Designing a minibinder against an SRPBCC domain-containing protein from Chlorella

Target sequence: MGLLTGNICTEIDIDASPDAVWAVLADGGRYADWNPFITQLDGELKAGGKLTMTAKPPGHSGGTFKPTLLTVAPGKELRWRGSLPIPGLFVGEHYFVLEPSAAGKTHLIHGENFKGLLVPMVGGMLKATEVGFSEMNSALKKRVEAAAAAK

Starting binder: QDIVEYFEELIEDGNREALAEVAEEVLELLKEYEEKNDDKDDNPFMVEIMREIEKYLEKLEKAQ

Here is the predicted structure of the unmutated complex.
């Protein structure tokens, strides 16, 4: 049961409020300006909405996915689910959870739960994806904190 | 669902020959998908997935 499932979970502390983090995270049209991992995020941000998302794990060419949004809770949670076109190969549920950690600060949990036949076959790509999550977290932190300092 | 449960049993049993047969079947499905969609989609992600599967097959053969 757990042999075809897996999880990536990364975390980072951001010296800005959850609303400030959300303003950058939810602005998909600007992702190419700052995000080293998700280079495109187009679509209407609402539960049930469809996205066009391009992801580029370090050392890989990457690809474009059309996930469906599950949760869009401003300042709290952004979550979507996507799959490869062939059923049973790979389903991933990608999430960002914003927790207030102190006055004006945020603890970000950024992860993905996944399942499918590919999970034991693509370990190298999954490890690269985990690095990509961490690189995105750092870039998000930098952009959000720079915006807060300029106000 | 039935193929997922079957594959999980193969992993638990260490049945490398059957694991390789499933992985080869997945590789063939991906190749067929790429052939049918090469004019409309250019998604290098699928090519890299196929290479990862080939590495997995090599590991299964070496472990014998």

All structures and binding effects here are model predictions, and experiments might show something different.

How does the binder's I49R and I53K pair look for binding? Very poor; predicted binding falls far below that of the start, our working design. In helix 3, I49 lies against the target's L84, L118 and M125, and I53 against its L118 and M121. The mutant cannot be placed reliably on the target, plausibly because positive charges are costly to bury among such oily side chains.

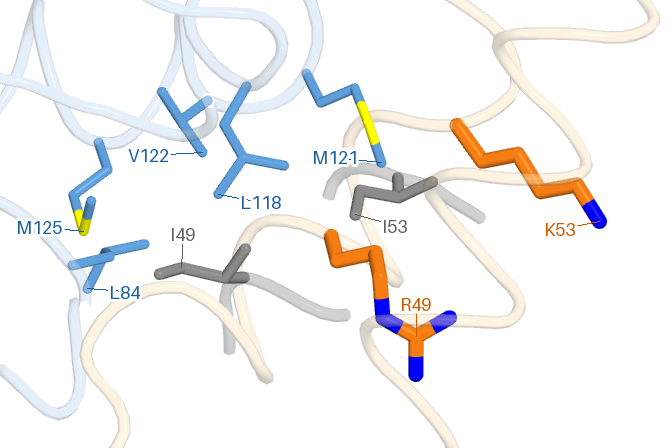
I49R and I53K beside target L84, L118, M121 and M125, with old side chains gray, new ones orange and target residues blue. Here and below, any dashes link polar atoms that lie close in one sampled model; only those that persist from model to model count as bonds in the text.

Which better describes the mutant with I11E, E12S, V26L and L30F: a stronger binder than the working design, or a weaker one? A much weaker one, by prediction. In helix 1, positions 11 and 12 both lose the target's L3. In helix 2, L26 trades target L89 for L117 and M121, while F30 keeps L89 and adds L118. Either the lost grip on L3 or crowding by the larger side chains could be responsible.

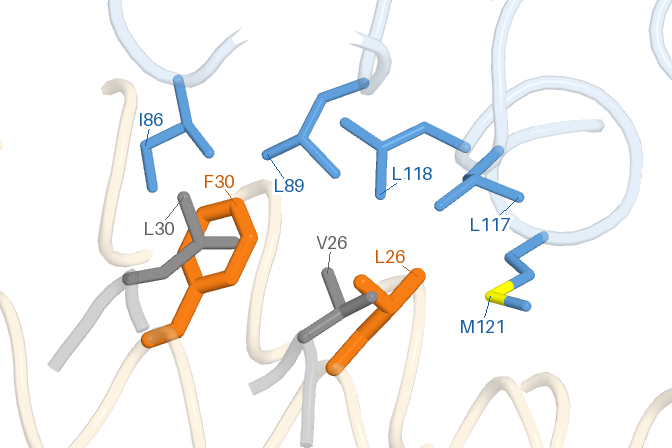
V26L and L30F with target L89, L117, L118 and M121.

Is the I11Y mutant a weaker or stronger partner for the target? Apparently neither, in the model. Tyrosine rests on target L3 as isoleucine does, so this spot seems to accept a ring without rewarding it. We keep I11.

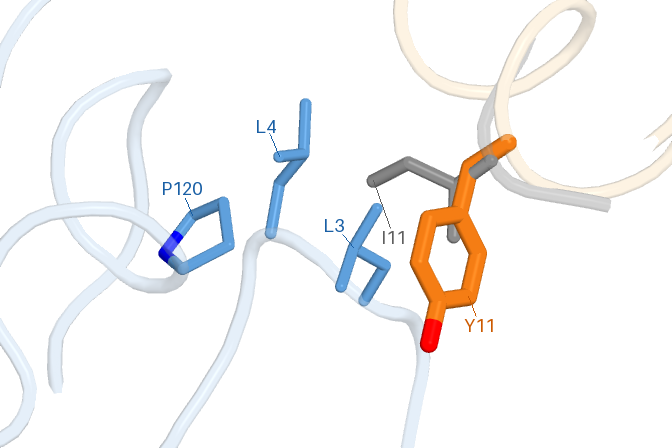
I11Y with target L3, L4 and P120.

How does Y56W look for binding? Unremarkable, with predicted binding about the same. Tryptophan keeps this helix 3 position against target P120 and M121 and adds a hydrogen bond to the P120 backbone. The binder's V4 also gains target G88, but its F7 loses P120, so gains and losses may cancel. Y56 stays.

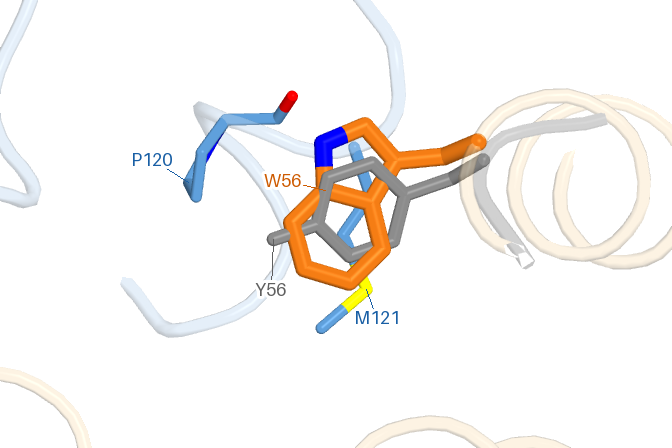
Y56W with target P120 and M121.

Do V4A, E48L, I49K and Y56N together make a stronger binder or a weaker one? A far weaker one, the model says, with no trustworthy placement on the target. Leucine cannot make the side-chain hydrogen bonds that E48 offers target H60 and S61, and lysine again puts a charge at the hydrophobic position 49. Smaller residues also replace V4, which covers target L4 and L117, and Y56. We cannot divide the blame.

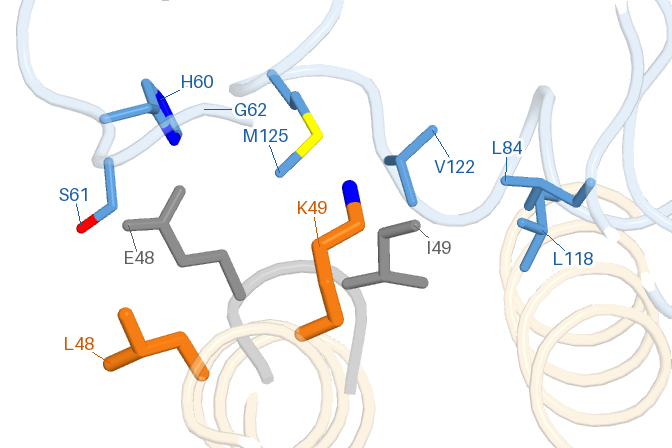
E48L and I49K, laid onto the working design's pose, with target H60, S61, L84, L118 and M125.

Is the mutant carrying V4A, L29A, N43H and E52I a weaker or stronger partner? Weaker, the prediction suggests. In helix 3, E52 lies against target V122, G124 and M125 and hydrogen-bonds to the backbone of the last two; isoleucine keeps only V122. H43 loses a faint touch on target G62 through T64, A4 only grazes target L4, and position 29 remains marginal. Elsewhere, binder L30 gains target I86 and binder I49 loses L84. The missing hydrogen bonds are a reasonable suspect, though not an isolated one.

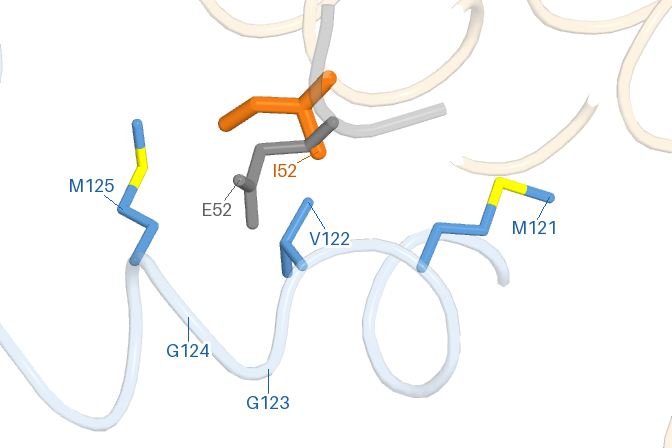
E52I with target V122, G124 and M125.

How does V4A look on its own? Promising: predicted binding improves, and this becomes the working design. Alanine only brushes target L4 and L117, where valine sits firmly, but the binder's I11 now reaches target P120. Perhaps the smaller side chain lets helix 1 settle more favorably. V4A therefore seems an unlikely cause of the earlier losses.

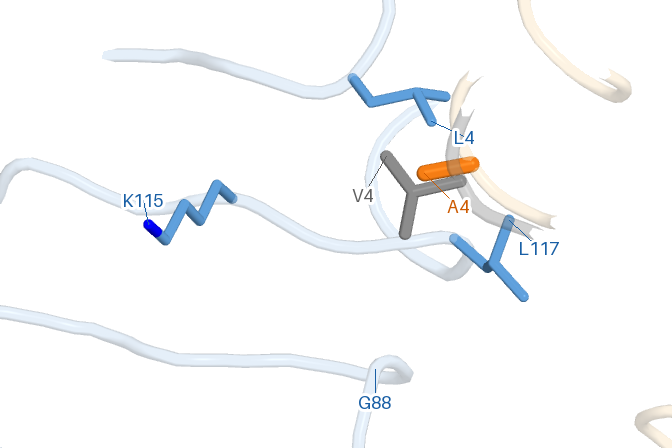
V4A with target L4 and L117.

Which describes the combination of L29A, L30I, K31E and P44N, stronger or weaker? Stronger, as modelled, and we carry all four forward. In helix 2, I30 keeps target L89 and adds I86, which may improve the hydrophobic fit. Position 29 still just skims I86, and 31 has no lasting target contact either way. In helix 3, N44 replaces proline's packing on target S61 with a light touch on S61 and G62. No single change can claim the gain.

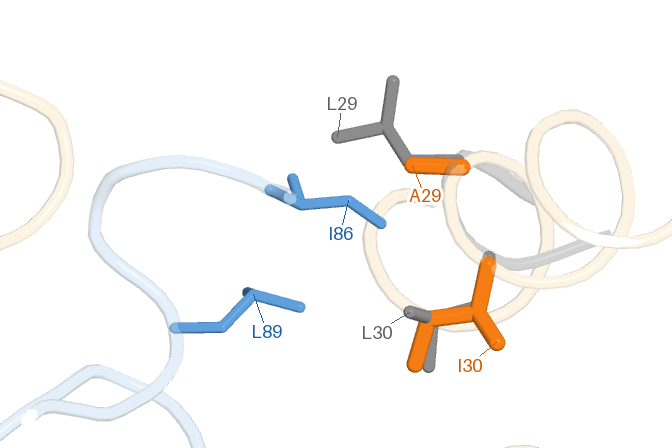
L30I and L29A with target I86 and L89.

Is the mutant with E12A, E48S, E52V and I53L a weaker or stronger partner? Much weaker, it appears from the model. S48 keeps a hydrogen bond to target S61 but loses H60, and V52 holds only target V122, with no bonds to the backbone. A12 nearly lets go of target L3, while L53 retains isoleucine's partners. Binder M46 gains target I86, and binder Y56 loses P120. Stripping out the polar anchors of helix 3 is a likely cost.

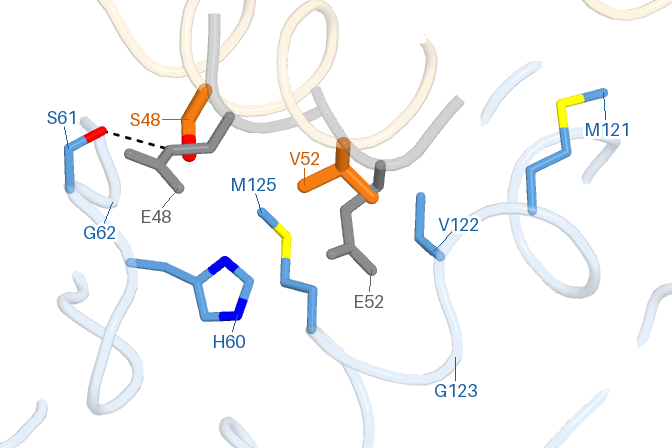
E52V and E48S with target H60, S61, V122 and M125.

How does F45Y look for binding? Neutral, with little predicted difference. In helix 3, F45 lies against target G62, G63, F65, L84 and M125, and its backbone hydrogen-bonds to that of G62. Tyrosine loses that bond and M125 but keeps the rest. We retain phenylalanine.

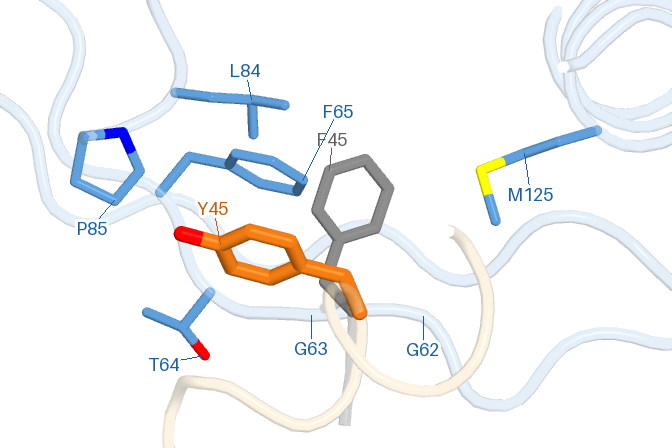
F45Y with target G62, G63, F65, L84 and M125.

Does F45V, then, give a stronger binder or a weaker one? Neither; it is predicted to bind about equally, and F45 again stays. Valine makes only glancing contact with target G62, G63 and F65. The contacts do not explain this tolerance, and it warns us that a residue with many neighbors need not be essential.

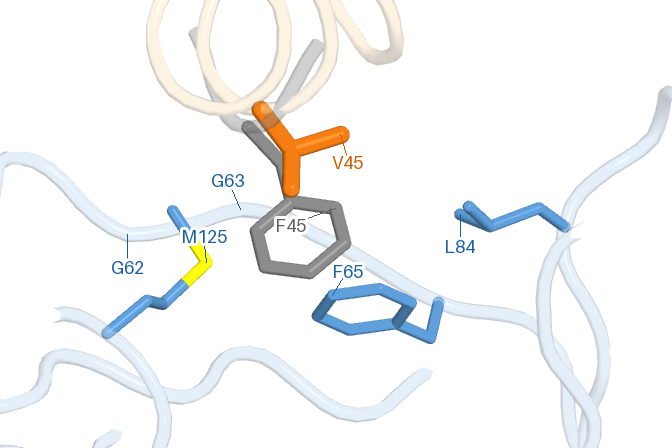
F45V with target G62, G63 and F65.

Is the A23L and E52D mutant a weaker or stronger partner? Weaker, by the computation. In helix 2, L23 meets target M121 as alanine does. Aspartate keeps the charge at 52 but touches only target V122, apparently too short to reach the G124 and M125 backbone. Helix 1 also suffers: although I3 gains target G88, F7 and I11 lose target P120, and E12 loses L3. The added bulk at 23 may share the blame.

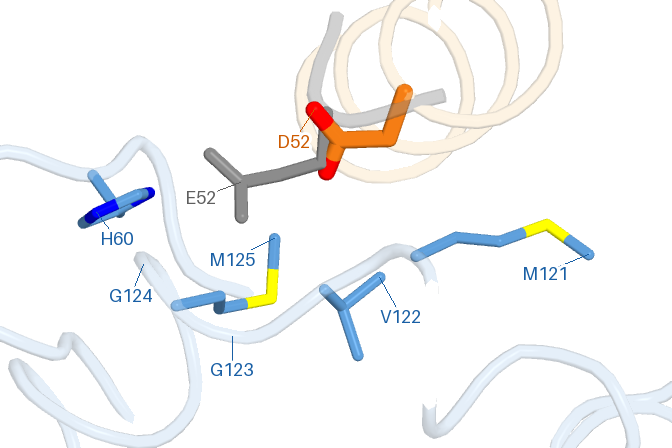
E52D with target V122, G124 and M125.

How do D42L and I49L look for binding? Favorable: predicted binding rises, and both join the working design. In the loop before helix 3, D42 hardly reaches target T64, whereas leucine settles against target F65 and P85. The neighboring binder D41 gains a backbone-to-backbone hydrogen bond with T64. L49 keeps target L118 and M125 but gives up L84. Elsewhere, binder V26 gains target M121, while I30 loses I86 and F45 loses G63. The loop's new hydrophobic foothold is an attractive explanation, but neither change is tested alone.

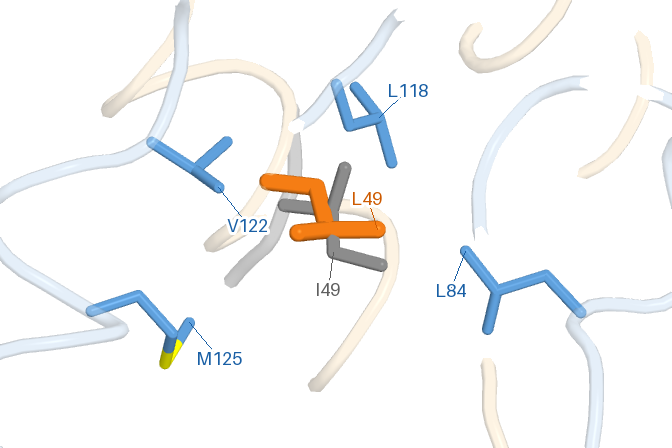
I49L with target L84, L118 and M125.

Which better describes V26T, a stronger binder or a weaker one? A weaker one, according to the prediction. Binder V26 now sits among target L89, L117 and M121; threonine loses L117, although binder I30 regains I86. The two side chains are nearly the same shape, so the likely cost is a hydroxyl in hydrophobic surroundings.

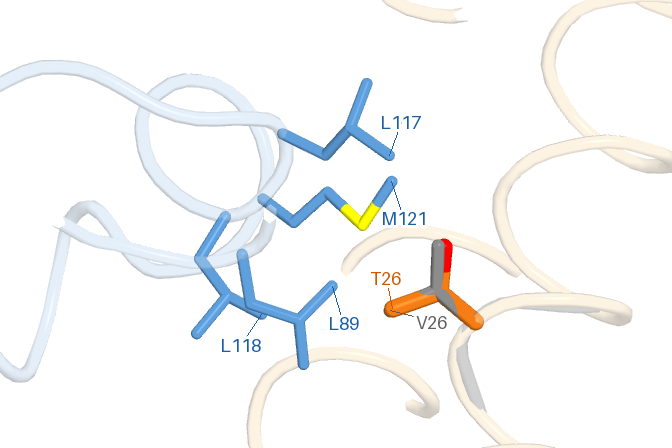
V26T with target L89, L117 and M121.

Is the Y33W and E52I mutant a weaker or stronger partner? Far weaker, as computed. In helix 2, W33 covers target P85 and I86 as tyrosine does, but I52 again forfeits the hydrogen bonds to the target backbone. The binder shifts: its I3 moves from target L117 to G123, and its F7 loses target L4 and L117. A lost anchor at 52 fits the earlier mutants, though the larger ring could contribute.

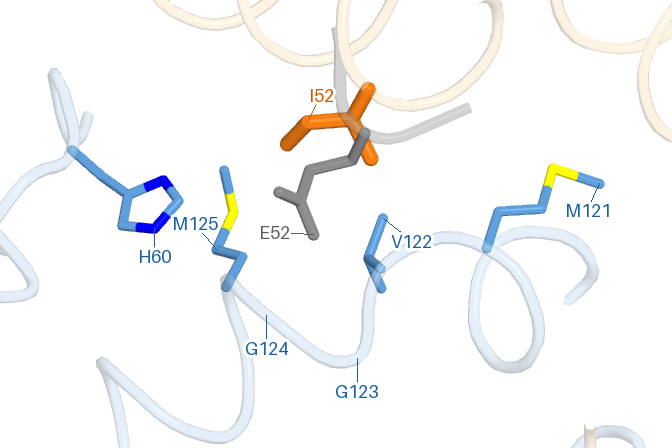
E52I with target V122, G123, G124 and M125.

How does F7Y look for binding? Poor; predicted binding deteriorates. Both rings at this helix 1 position contact target L4, L117, P120 and M121, so the contacts alone do not explain it. Burying tyrosine's hydroxyl among these nonpolar residues may be the penalty.

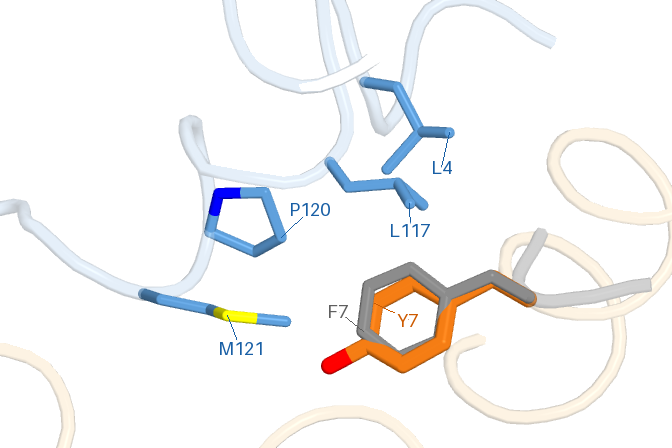
F7Y with target L4, L117, P120 and M121.

The best design overall thus carries V4A, L29A, L30I, K31E, D42L, P44N and I49L. It is predicted to bind far better than the start, with a confidently modelled interface.

Final binder: QDIAEYFEELIEDGNREALAEVAEEVLEAIEEYEEKNDDKDLNNFMVELMREIEKYLEKLEKAQ

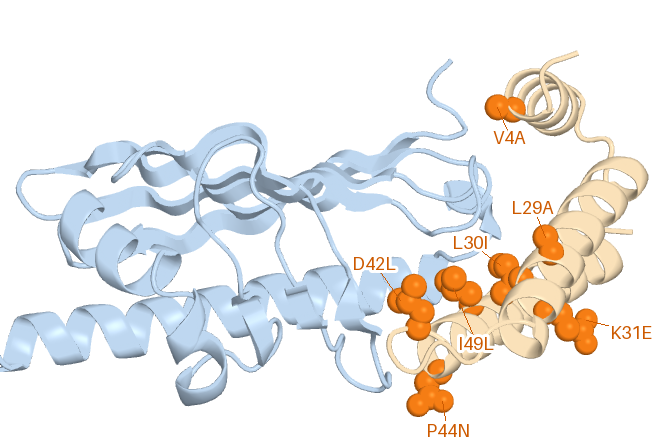
The final complex, with the target pale blue, the binder pale orange and the changed side chains as orange spheres.

So what does this target want? The predictions favor a largely hydrophobic face over its L3, L4, P85, I86, L89, L117, L118, P120, M121 and M125. On the binder, that means phenylalanine at 7, valine at 26 and aliphatic side chains at 30, 49 and 53, supported by I11, Y33 and Y56. Alanine is preferred to valine at 4, and leucine at 42 appears useful against target F65 and P85. Positions 11, 45 and 56 tolerate the single substitutions tried, without gain.

The predictions also favor glutamates at binder positions 48 and 52, long enough to hydrogen-bond to target H60 and S61 and to the backbone of G124 and M125. Every mutant replacing either fares worse, though always with other changes present. On this evidence, avoid shortening those glutamates or making them hydrophobic, avoid positive charges at 49 and 53, and keep hydroxyls away from 7 and 26.